# Mutating a nanobody against a GDSL-type esterase/lipase

The target is a GDSL-type esterase/lipase family protein from an unclassified Bradyrhizobium, possibly a single domain of it. Its site consists of largely hydrophobic strands bordered by loops and a helix.

Target sequence: SVKVVNASVNHDSAARGLARLNQSVTDDTDAVILELGGNDMLRGIEPNVTRTALAAILRNLETRQIVALLCGARPHTNFGDEYEKAFAAMFSGLASEYNVLFYPAFD

Starting nanobody: EVQLVESGGGLVQTGDSLRLSCAASGSISSNNVMAWFRQAPGKQRELVARVLNEVNTYYADFAKVRFTISRDTAKQTVYLQMSSLRPEDTAVYYCAVIEIRGAYWGQGTQVTVSS

In silico complex, binder last:
Amino acid sequence: SVKVVNASVNHDSAARGLARLNQSVTDDTDAVILELGGNDMLRGIEPNVTRTALAAILRNLETRQIVALLCGARPHTNFGDEYEKAFAAMFSGLASEYNVLFYPAFD
Amino acid sequence: EVQLVESGGGLVQTGDSLRLSCAASGSISSNNVMAWFRQAPGKQRELVARVLNEVNTYYADFAKVRFTISRDTAKQTVYLQMSSLRPEDTAVYYCAVIEIRGAYWGQGTQVTVSS
Repeated sequence: SVKVVNASVNHDSAARGLARLNQSVTDDTDAVILELGGNDMLRGIEPNVTRTALAAILRNLETRQIVALLCGARPHTNFGDEYEKAFAAMFSGLASEYNVLFYPAFD
Repeated sequence: EVQLVESGGGLVQTGDSLRLSCAASGSISSNNVMAWFRQAPGKQRELVARVLNEVNTYYADFAKVRFTISRDTAKQTVYLQMSSLRPEDTAVYYCAVIEIRGAYWGQGTQVTVSS
């Protein structure tokens, strides 16, 4: 059977998800659903910092020939529209750069 | 209920070509990945190729030159055109559909390449 892992863990930042990646995603994993970045937004983390962590995760999965599905995040924040737009653009840019399936944020 | 049915496998000789097909029946999310995996006896299952839409493809290194993945979204069908087949391509080939809720997996089709 196909082994699919959701790499999201409650309240994890993207950096925390990267740090746990080898524990969360074993070598027999066929696909990973990445639901990270929402907590970064809620904490006001710069989009580039989140992007760096997510890109490292995507590179790791690509070299291991694991199919990645990237989920965007759109939590309500108090950091303004430009911050939220920058984060949304960060997610879509990653999906395009790494040629992965992209699920936009859910309400 | 989603069912995946592979076809097109068989016994061929080195240098031959084969086209594998996999049709998905039932309701699946329109936002999905269709993929081919293979598993040779005694080896771990490995990705051959995957496709996000009709143009966004990815191939394992061994497949980049010799194999072509394509899909027909209207028919919910994925294809794998295999050329210049070698004995090391001998394996059961599985198709998969992977989406946000998880994955669906076919029964597999045997490809055997004799020297």

All structures and outcomes here are computed, not measured, and real binding may differ. Numbering is sequential along each chain, not an antibody scheme. Mutations are always in the binder, and each variant is compared with the baseline, the best design so far.

## p.Leu52Tyr + p.Ile98Arg

Problem: What does p.Leu52Tyr + p.Ile98Arg do to affinity?

Solution: It sharply lowers predicted affinity. In the baseline, Leu52 in CDR2 rests on target Val100 and Leu101, and Ile98 in CDR3 on target Ala31, Val67 and Leu69. Burying arginine's charge there may be costly, but the variant cannot be placed reliably. The starting design stays.

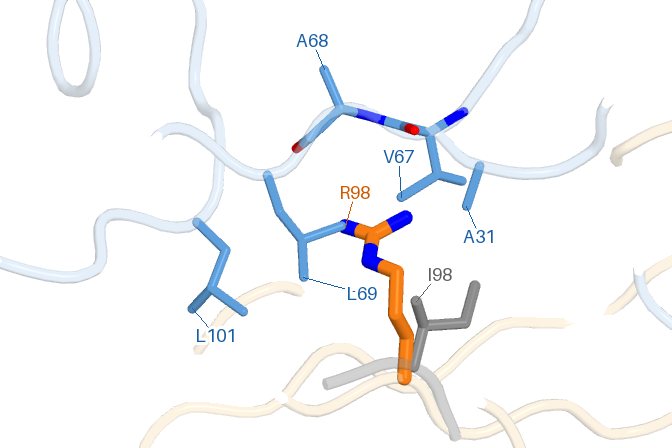
p.Ile98Arg overlaid on the baseline pose near target Ala31, Val67 and Leu69, with the old side chain gray, the new orange and target residues blue. In every panel, a dashed line is a polar contact in that particular model; the description keeps to bonds found in a majority of the models.

## p.Asn32Asp + p.Ile98Asn

Problem: Would you expect p.Asn32Asp + p.Ile98Asn to loosen the binder's hold?

Solution: Yes, the modelled hold loosens greatly, and the pair is dropped. Asn32 in CDR1 only grazes target Leu101 and Tyr103. The new contacts are uncertain, though polar asparagine plausibly suits Ile98's hydrophobic surroundings poorly.

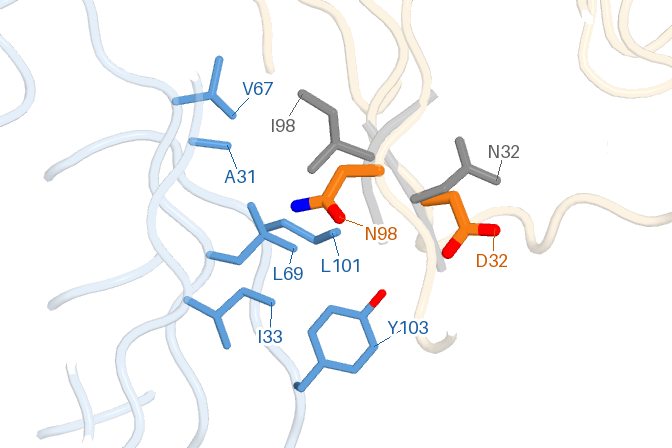
p.Asn32Asp + p.Ile98Asn overlaid on the baseline pose near target Val67, Leu69 and Tyr103.

## p.Asn31Ile + p.Asn32Trp

Problem: With p.Asn31Ile + p.Asn32Trp, would binding get stronger?

Solution: No, it is predicted to weaken greatly. Asn31 in CDR1 lies against target Leu101 and Tyr103 and hydrogen-bonds to the target's Phe102 backbone. Isoleucine's side chain cannot hydrogen-bond, and tryptophan may crowd this edge, but no dependable structure separates these explanations. Neither is kept.

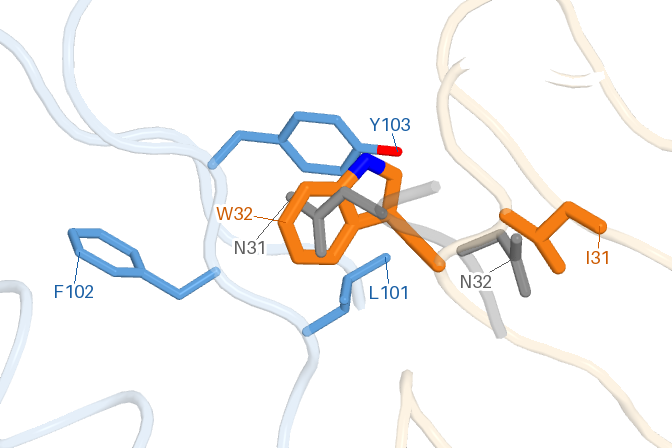
p.Asn31Ile + p.Asn32Trp overlaid on the baseline pose near target Leu101, Phe102 and Tyr103.

## p.Asn32Leu + p.Thr57Val

Problem: How would p.Asn32Leu + p.Thr57Val change the interaction?

Solution: It is expected to weaken it, so the baseline stands. Like Asn32, Thr57 in CDR2 is peripheral, just brushing target Asn99. Both become nonpolar and the pose becomes uncertain; such faint contacts do not explain the loss.

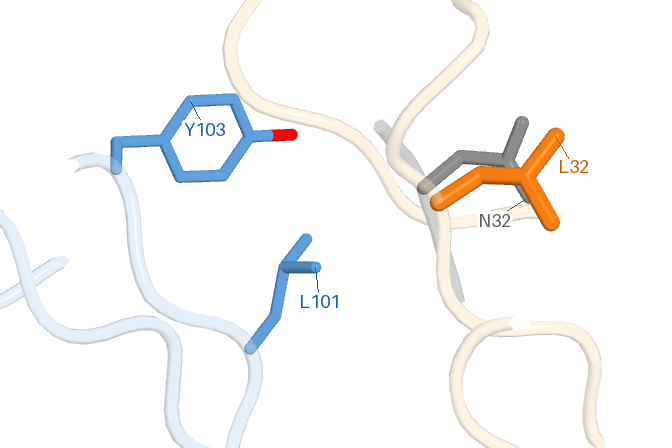
p.Asn32Leu beside target Leu101 and Tyr103.

## p.Asn32Leu + p.Ile100Trp

Problem: True or false: p.Asn32Leu + p.Ile100Trp makes a weaker binder.

Solution: True, as predicted, and the pair is discarded. Ile100 in CDR3 meets target Tyr103 through packing and a backbone hydrogen bond. Tryptophan may be too bulky, but its placement is unresolved, and p.Asn32Leu could also be responsible.

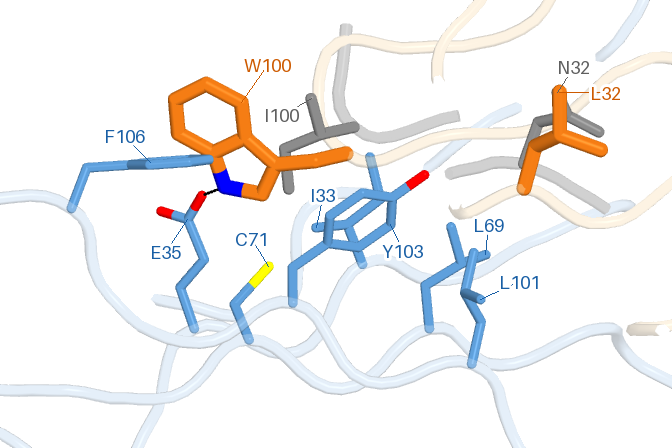
p.Asn32Leu + p.Ile100Trp near target Leu69, Leu101 and Tyr103.

## p.Asn32Ser + p.Leu52Ser

Problem: Should I prioritize making p.Asn32Ser + p.Leu52Ser?

Solution: No, set it aside; computed binding falls. No trustworthy pose emerges, but small, polar serine probably cannot cover target Val100 and Leu101 as Leu52 does. The effect of replacing Asn32 is not isolated.

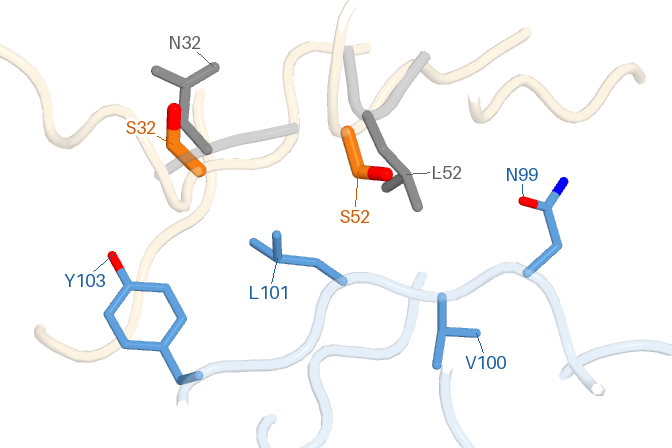
p.Asn32Ser + p.Leu52Ser near target Val100, Leu101 and Tyr103.

## p.Val33Phe + p.Arg50Trp

Problem: What happens to affinity with p.Val33Phe + p.Arg50Trp?

Solution: Predicted affinity drops, and the baseline stays. Val33 in CDR1 sits against target Val67 and Leu101, while Arg50 in CDR2 hydrogen-bonds to the target's Asn99 backbone. The aromatic replacements may overfill this space and forfeit that bond, though their arrangement is uncertain.

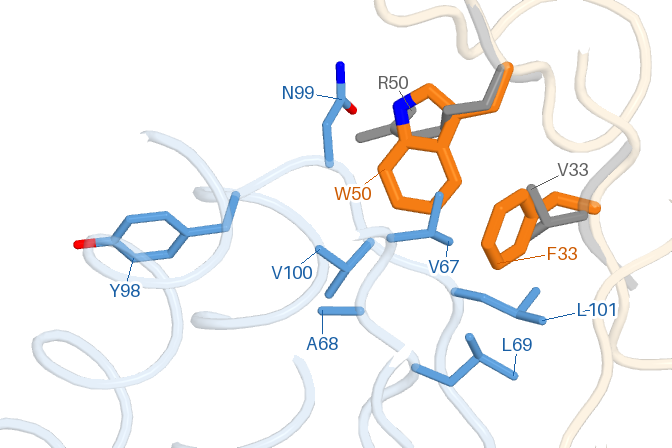
p.Val33Phe + p.Arg50Trp overlaid on the baseline pose near target Val67, Asn99 and Leu101.

## p.Val33Pro + p.Leu52His

Problem: Would you expect p.Val33Pro + p.Leu52His to loosen the hold?

Solution: Yes, the predicted hold is far looser, and neither is kept. Val33 and Leu52 both touch target Leu101. The new geometry is unclear, but proline could distort the backbone, and histidine brings polarity to a hydrophobic patch.

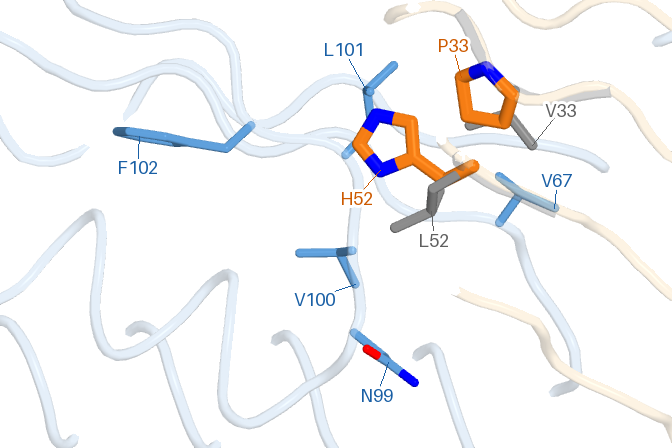
p.Val33Pro + p.Leu52His overlaid on the baseline pose near target Val67, Val100 and Leu101.

## p.Asn56Gln + p.Ala96Arg

Problem: If the binder carried p.Asn56Gln + p.Ala96Arg, would binding strengthen?

Solution: No, modelled binding is much weaker, so the pair is dropped. Asn56 in CDR2 hardly reaches target Asn99, and Ala96 in CDR3 only skims target Val2. Arginine may not fit in alanine's space, but no reliable pose confirms this.

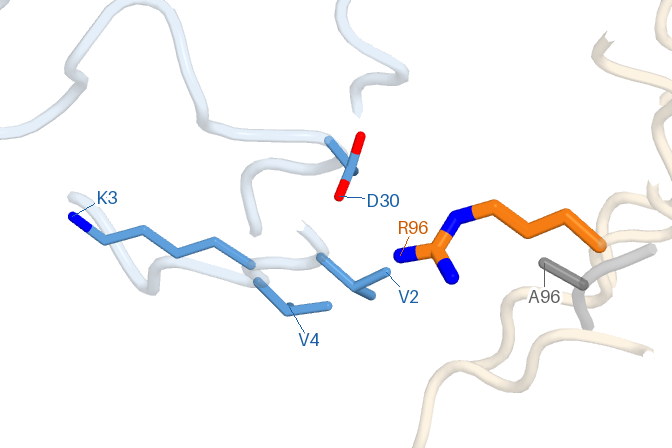
p.Ala96Arg near target Val2, Lys3 and Asp30.

## p.Ile100Gly + p.Ala103Phe

Problem: How would p.Ile100Gly + p.Ala103Phe alter the interaction?

Solution: It is predicted to weaken it severely, and the baseline holds. Glycine removes the side chain lying on target Tyr103 and may slacken CDR3. Phenylalanine adds bulk where binder Ala103 meets target Val2. With the variant's placement uncertain, either could matter.

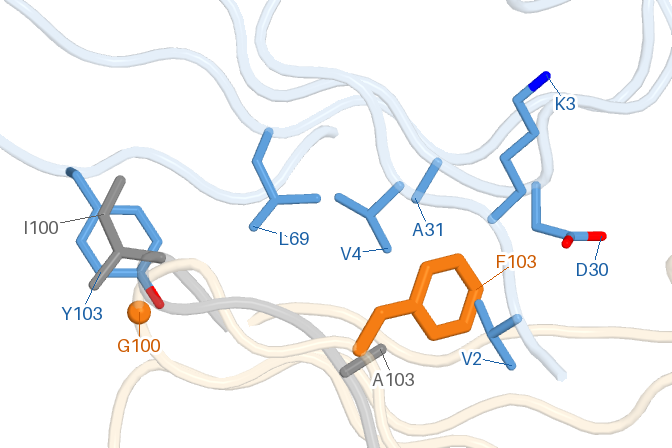
p.Ile100Gly + p.Ala103Phe overlaid on the baseline pose near target Val2 and Tyr103.

## p.Asn32Gln + p.Arg50Lys

Problem: True or false: p.Asn32Gln + p.Arg50Lys weakens binding.

Solution: True, expected binding is far weaker, and the starting design remains the baseline. Glutamine keeps the amide and lysine the charge, yet lysine may miss Arg50's bond to the target's Asn99 backbone. The new pose is too doubtful to tell.

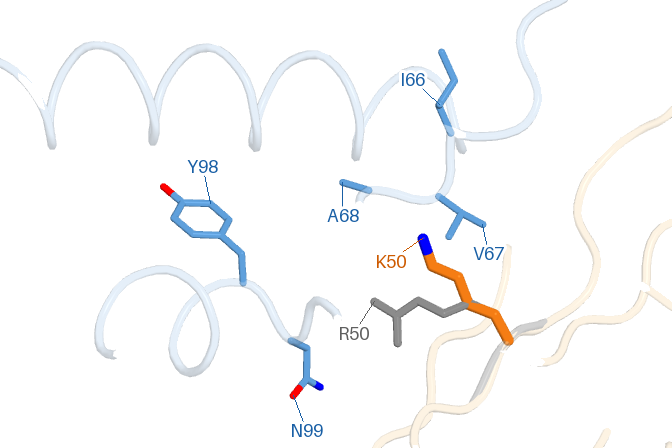
p.Arg50Lys overlaid on the baseline pose near target Val67, Tyr98 and Asn99.

## p.Asn31Leu + p.Ala103Leu

Problem: Should I prioritize p.Asn31Leu + p.Ala103Leu?

Solution: Yes, predicted binding rises, and this becomes the baseline. Leu31 stays against target Tyr103 without Asn31's hydrogen bonds, and binder Leu103 still meets target Val2. In the binder's framework, Arg45 loses its bond to the target's Ser1 backbone and Trp105 leaves target Val2. Better hydrophobic coverage may outweigh these losses, but the contacts alone do not explain the gain, and neither mutation can be credited separately.

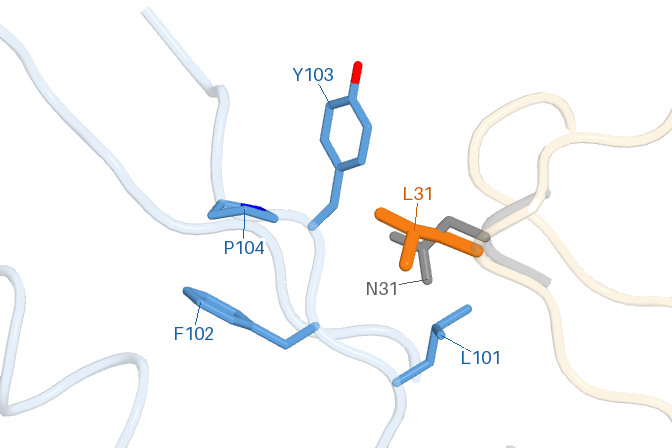
p.Asn31Leu beside target Leu101, Phe102 and Tyr103.

## p.Tyr58Lys

Problem: What does p.Tyr58Lys do to affinity?

Solution: It raises computed affinity and is carried forward. Tyr58 in CDR2 leans on the target's helical Glu62 and hydrogen-bonds to its backbone. Lys58 instead forms a salt bridge with Glu62 and a hydrogen bond to the target's Tyr98 backbone. Complementing that negative charge is the likely benefit.

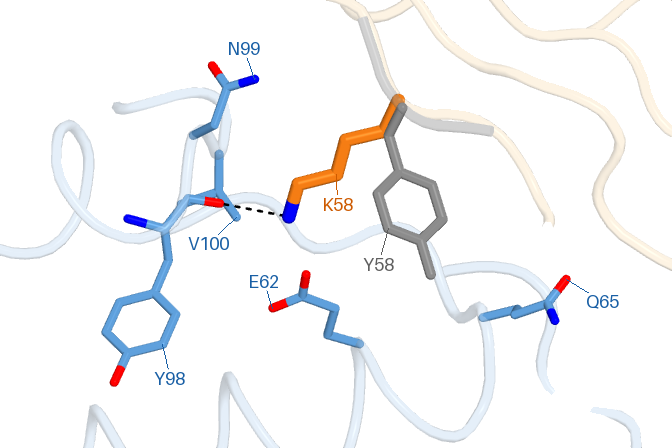
p.Tyr58Lys near target Glu62 and Tyr98.

## p.Leu31Glu

Problem: Would you expect p.Leu31Glu to loosen the hold?

Solution: Yes, the modelled hold loosens, so Leu31 stays. In this baseline it touches target Leu101 as well as Tyr103. Glu31 keeps the Tyr103 contact and adds a backbone hydrogen bond to it, but loses Leu101. Although binder Ile98 also gains target Val67, a charge on this hydrophobic edge seems to cost more.

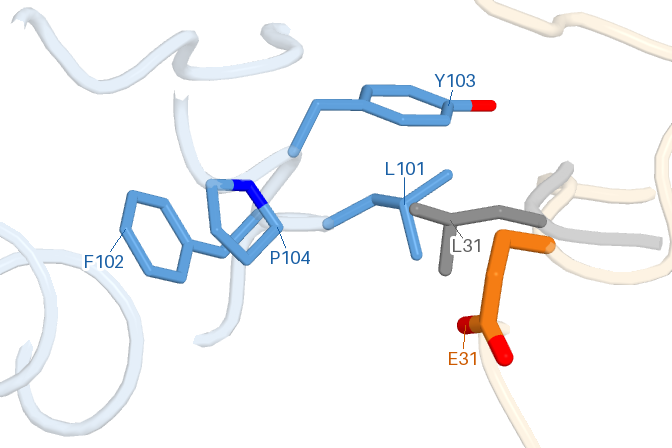
p.Leu31Glu beside target Leu101 and Tyr103.

## p.Leu52Ile + p.Ile98Leu

Problem: With p.Leu52Ile + p.Ile98Leu, would binding get stronger?

Solution: Yes, it is predicted to strengthen, and both join the baseline. Ile98 by now contacts only target Ala31, whereas Leu98 also reaches target Ile33, Val67 and Leu69. Ile52 retains target Val100 and Leu101 but releases Asn99, and binder Leu103 gains target Ala31. Only side-chain branching changes, suggesting that the pair improves shape fit.

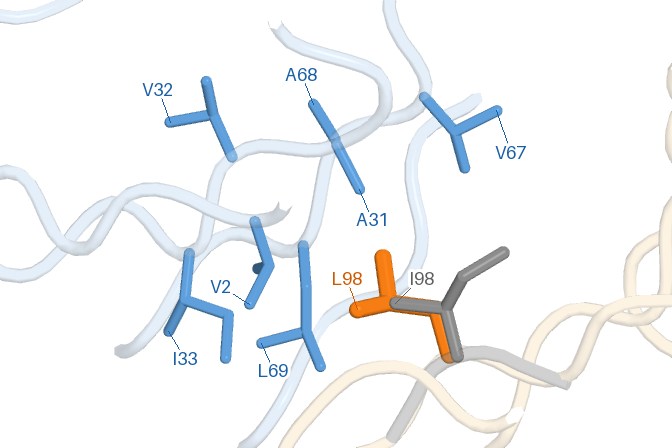
p.Ile98Leu among target Ala31, Ile33, Val67 and Leu69.

## p.Val33Ile + p.Glu99Asp

Problem: How would p.Val33Ile + p.Glu99Asp change the interaction?

Solution: It is expected to change little, and is not adopted. Binder Ile33 covers target Val67 and Leu101 as valine does, and Asp99 in CDR3 remains marginal. Binder Leu31 gains target Leu101 while Leu98 loses target Val67, perhaps an even trade.

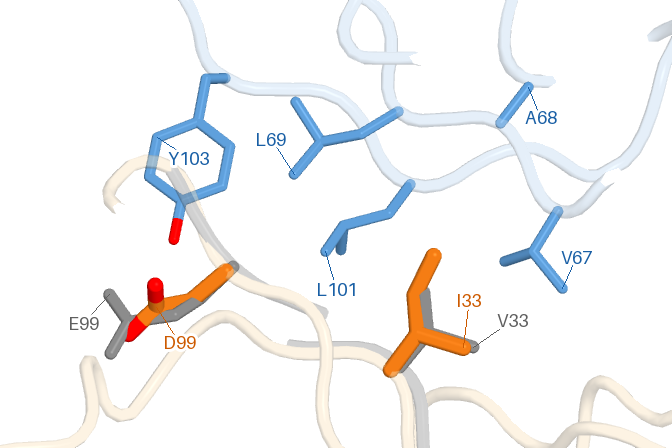
p.Val33Ile + p.Glu99Asp near target Val67, Leu69, Leu101 and Tyr103.

## p.Asn31Leu + p.Leu52Ile + p.Tyr58Lys + p.Ile98Leu + p.Ala103Leu

The best design carries these mutations and is predicted to bind far better than the starting nanobody.

Final sequence: EVQLVESGGGLVQTGDSLRLSCAASGSISSLNVMAWFRQAPGKQRELVARVINEVNTKYADFAKVRFTISRDTAKQTVYLQMSSLRPEDTAVYYCAVLEIRGLYWGQGTQVTVSS

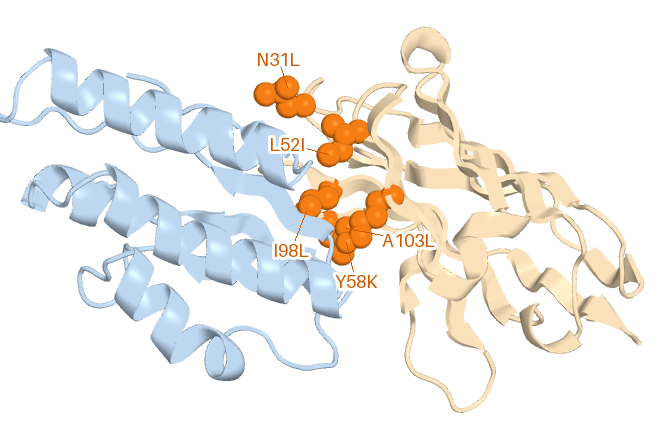
The final complex, with the target pale blue, the binder pale orange and side chains that differ from the start as orange spheres.

The predictions favor medium-sized aliphatic side chains over the target's strands. Binder Leu98 covers target Ala31, Ile33, Val67 and Leu69, and binder Val33 and Ile52 share target Leu101. Binder Leu31 and Ile100 meet target Tyr103, while binder Leu103 lies on target Val2 and Ala31.

Around this patch, the favored design places positive side chains: Arg45 pairs with target Asp30, Arg50 bonds to the target's Asn99 backbone, and Lys58 faces target Glu62. The final model shows that last contact as a hydrogen bond to the backbone, so its salt bridge is uncertain.

The predictions disfavor glutamate at binder position 31. More tentatively, since these mutations come in pairs, they argue against polar residues at 52 and 98, large aromatics at 33, 50, 100 and 103, and replacing Asn32 despite its faint contacts.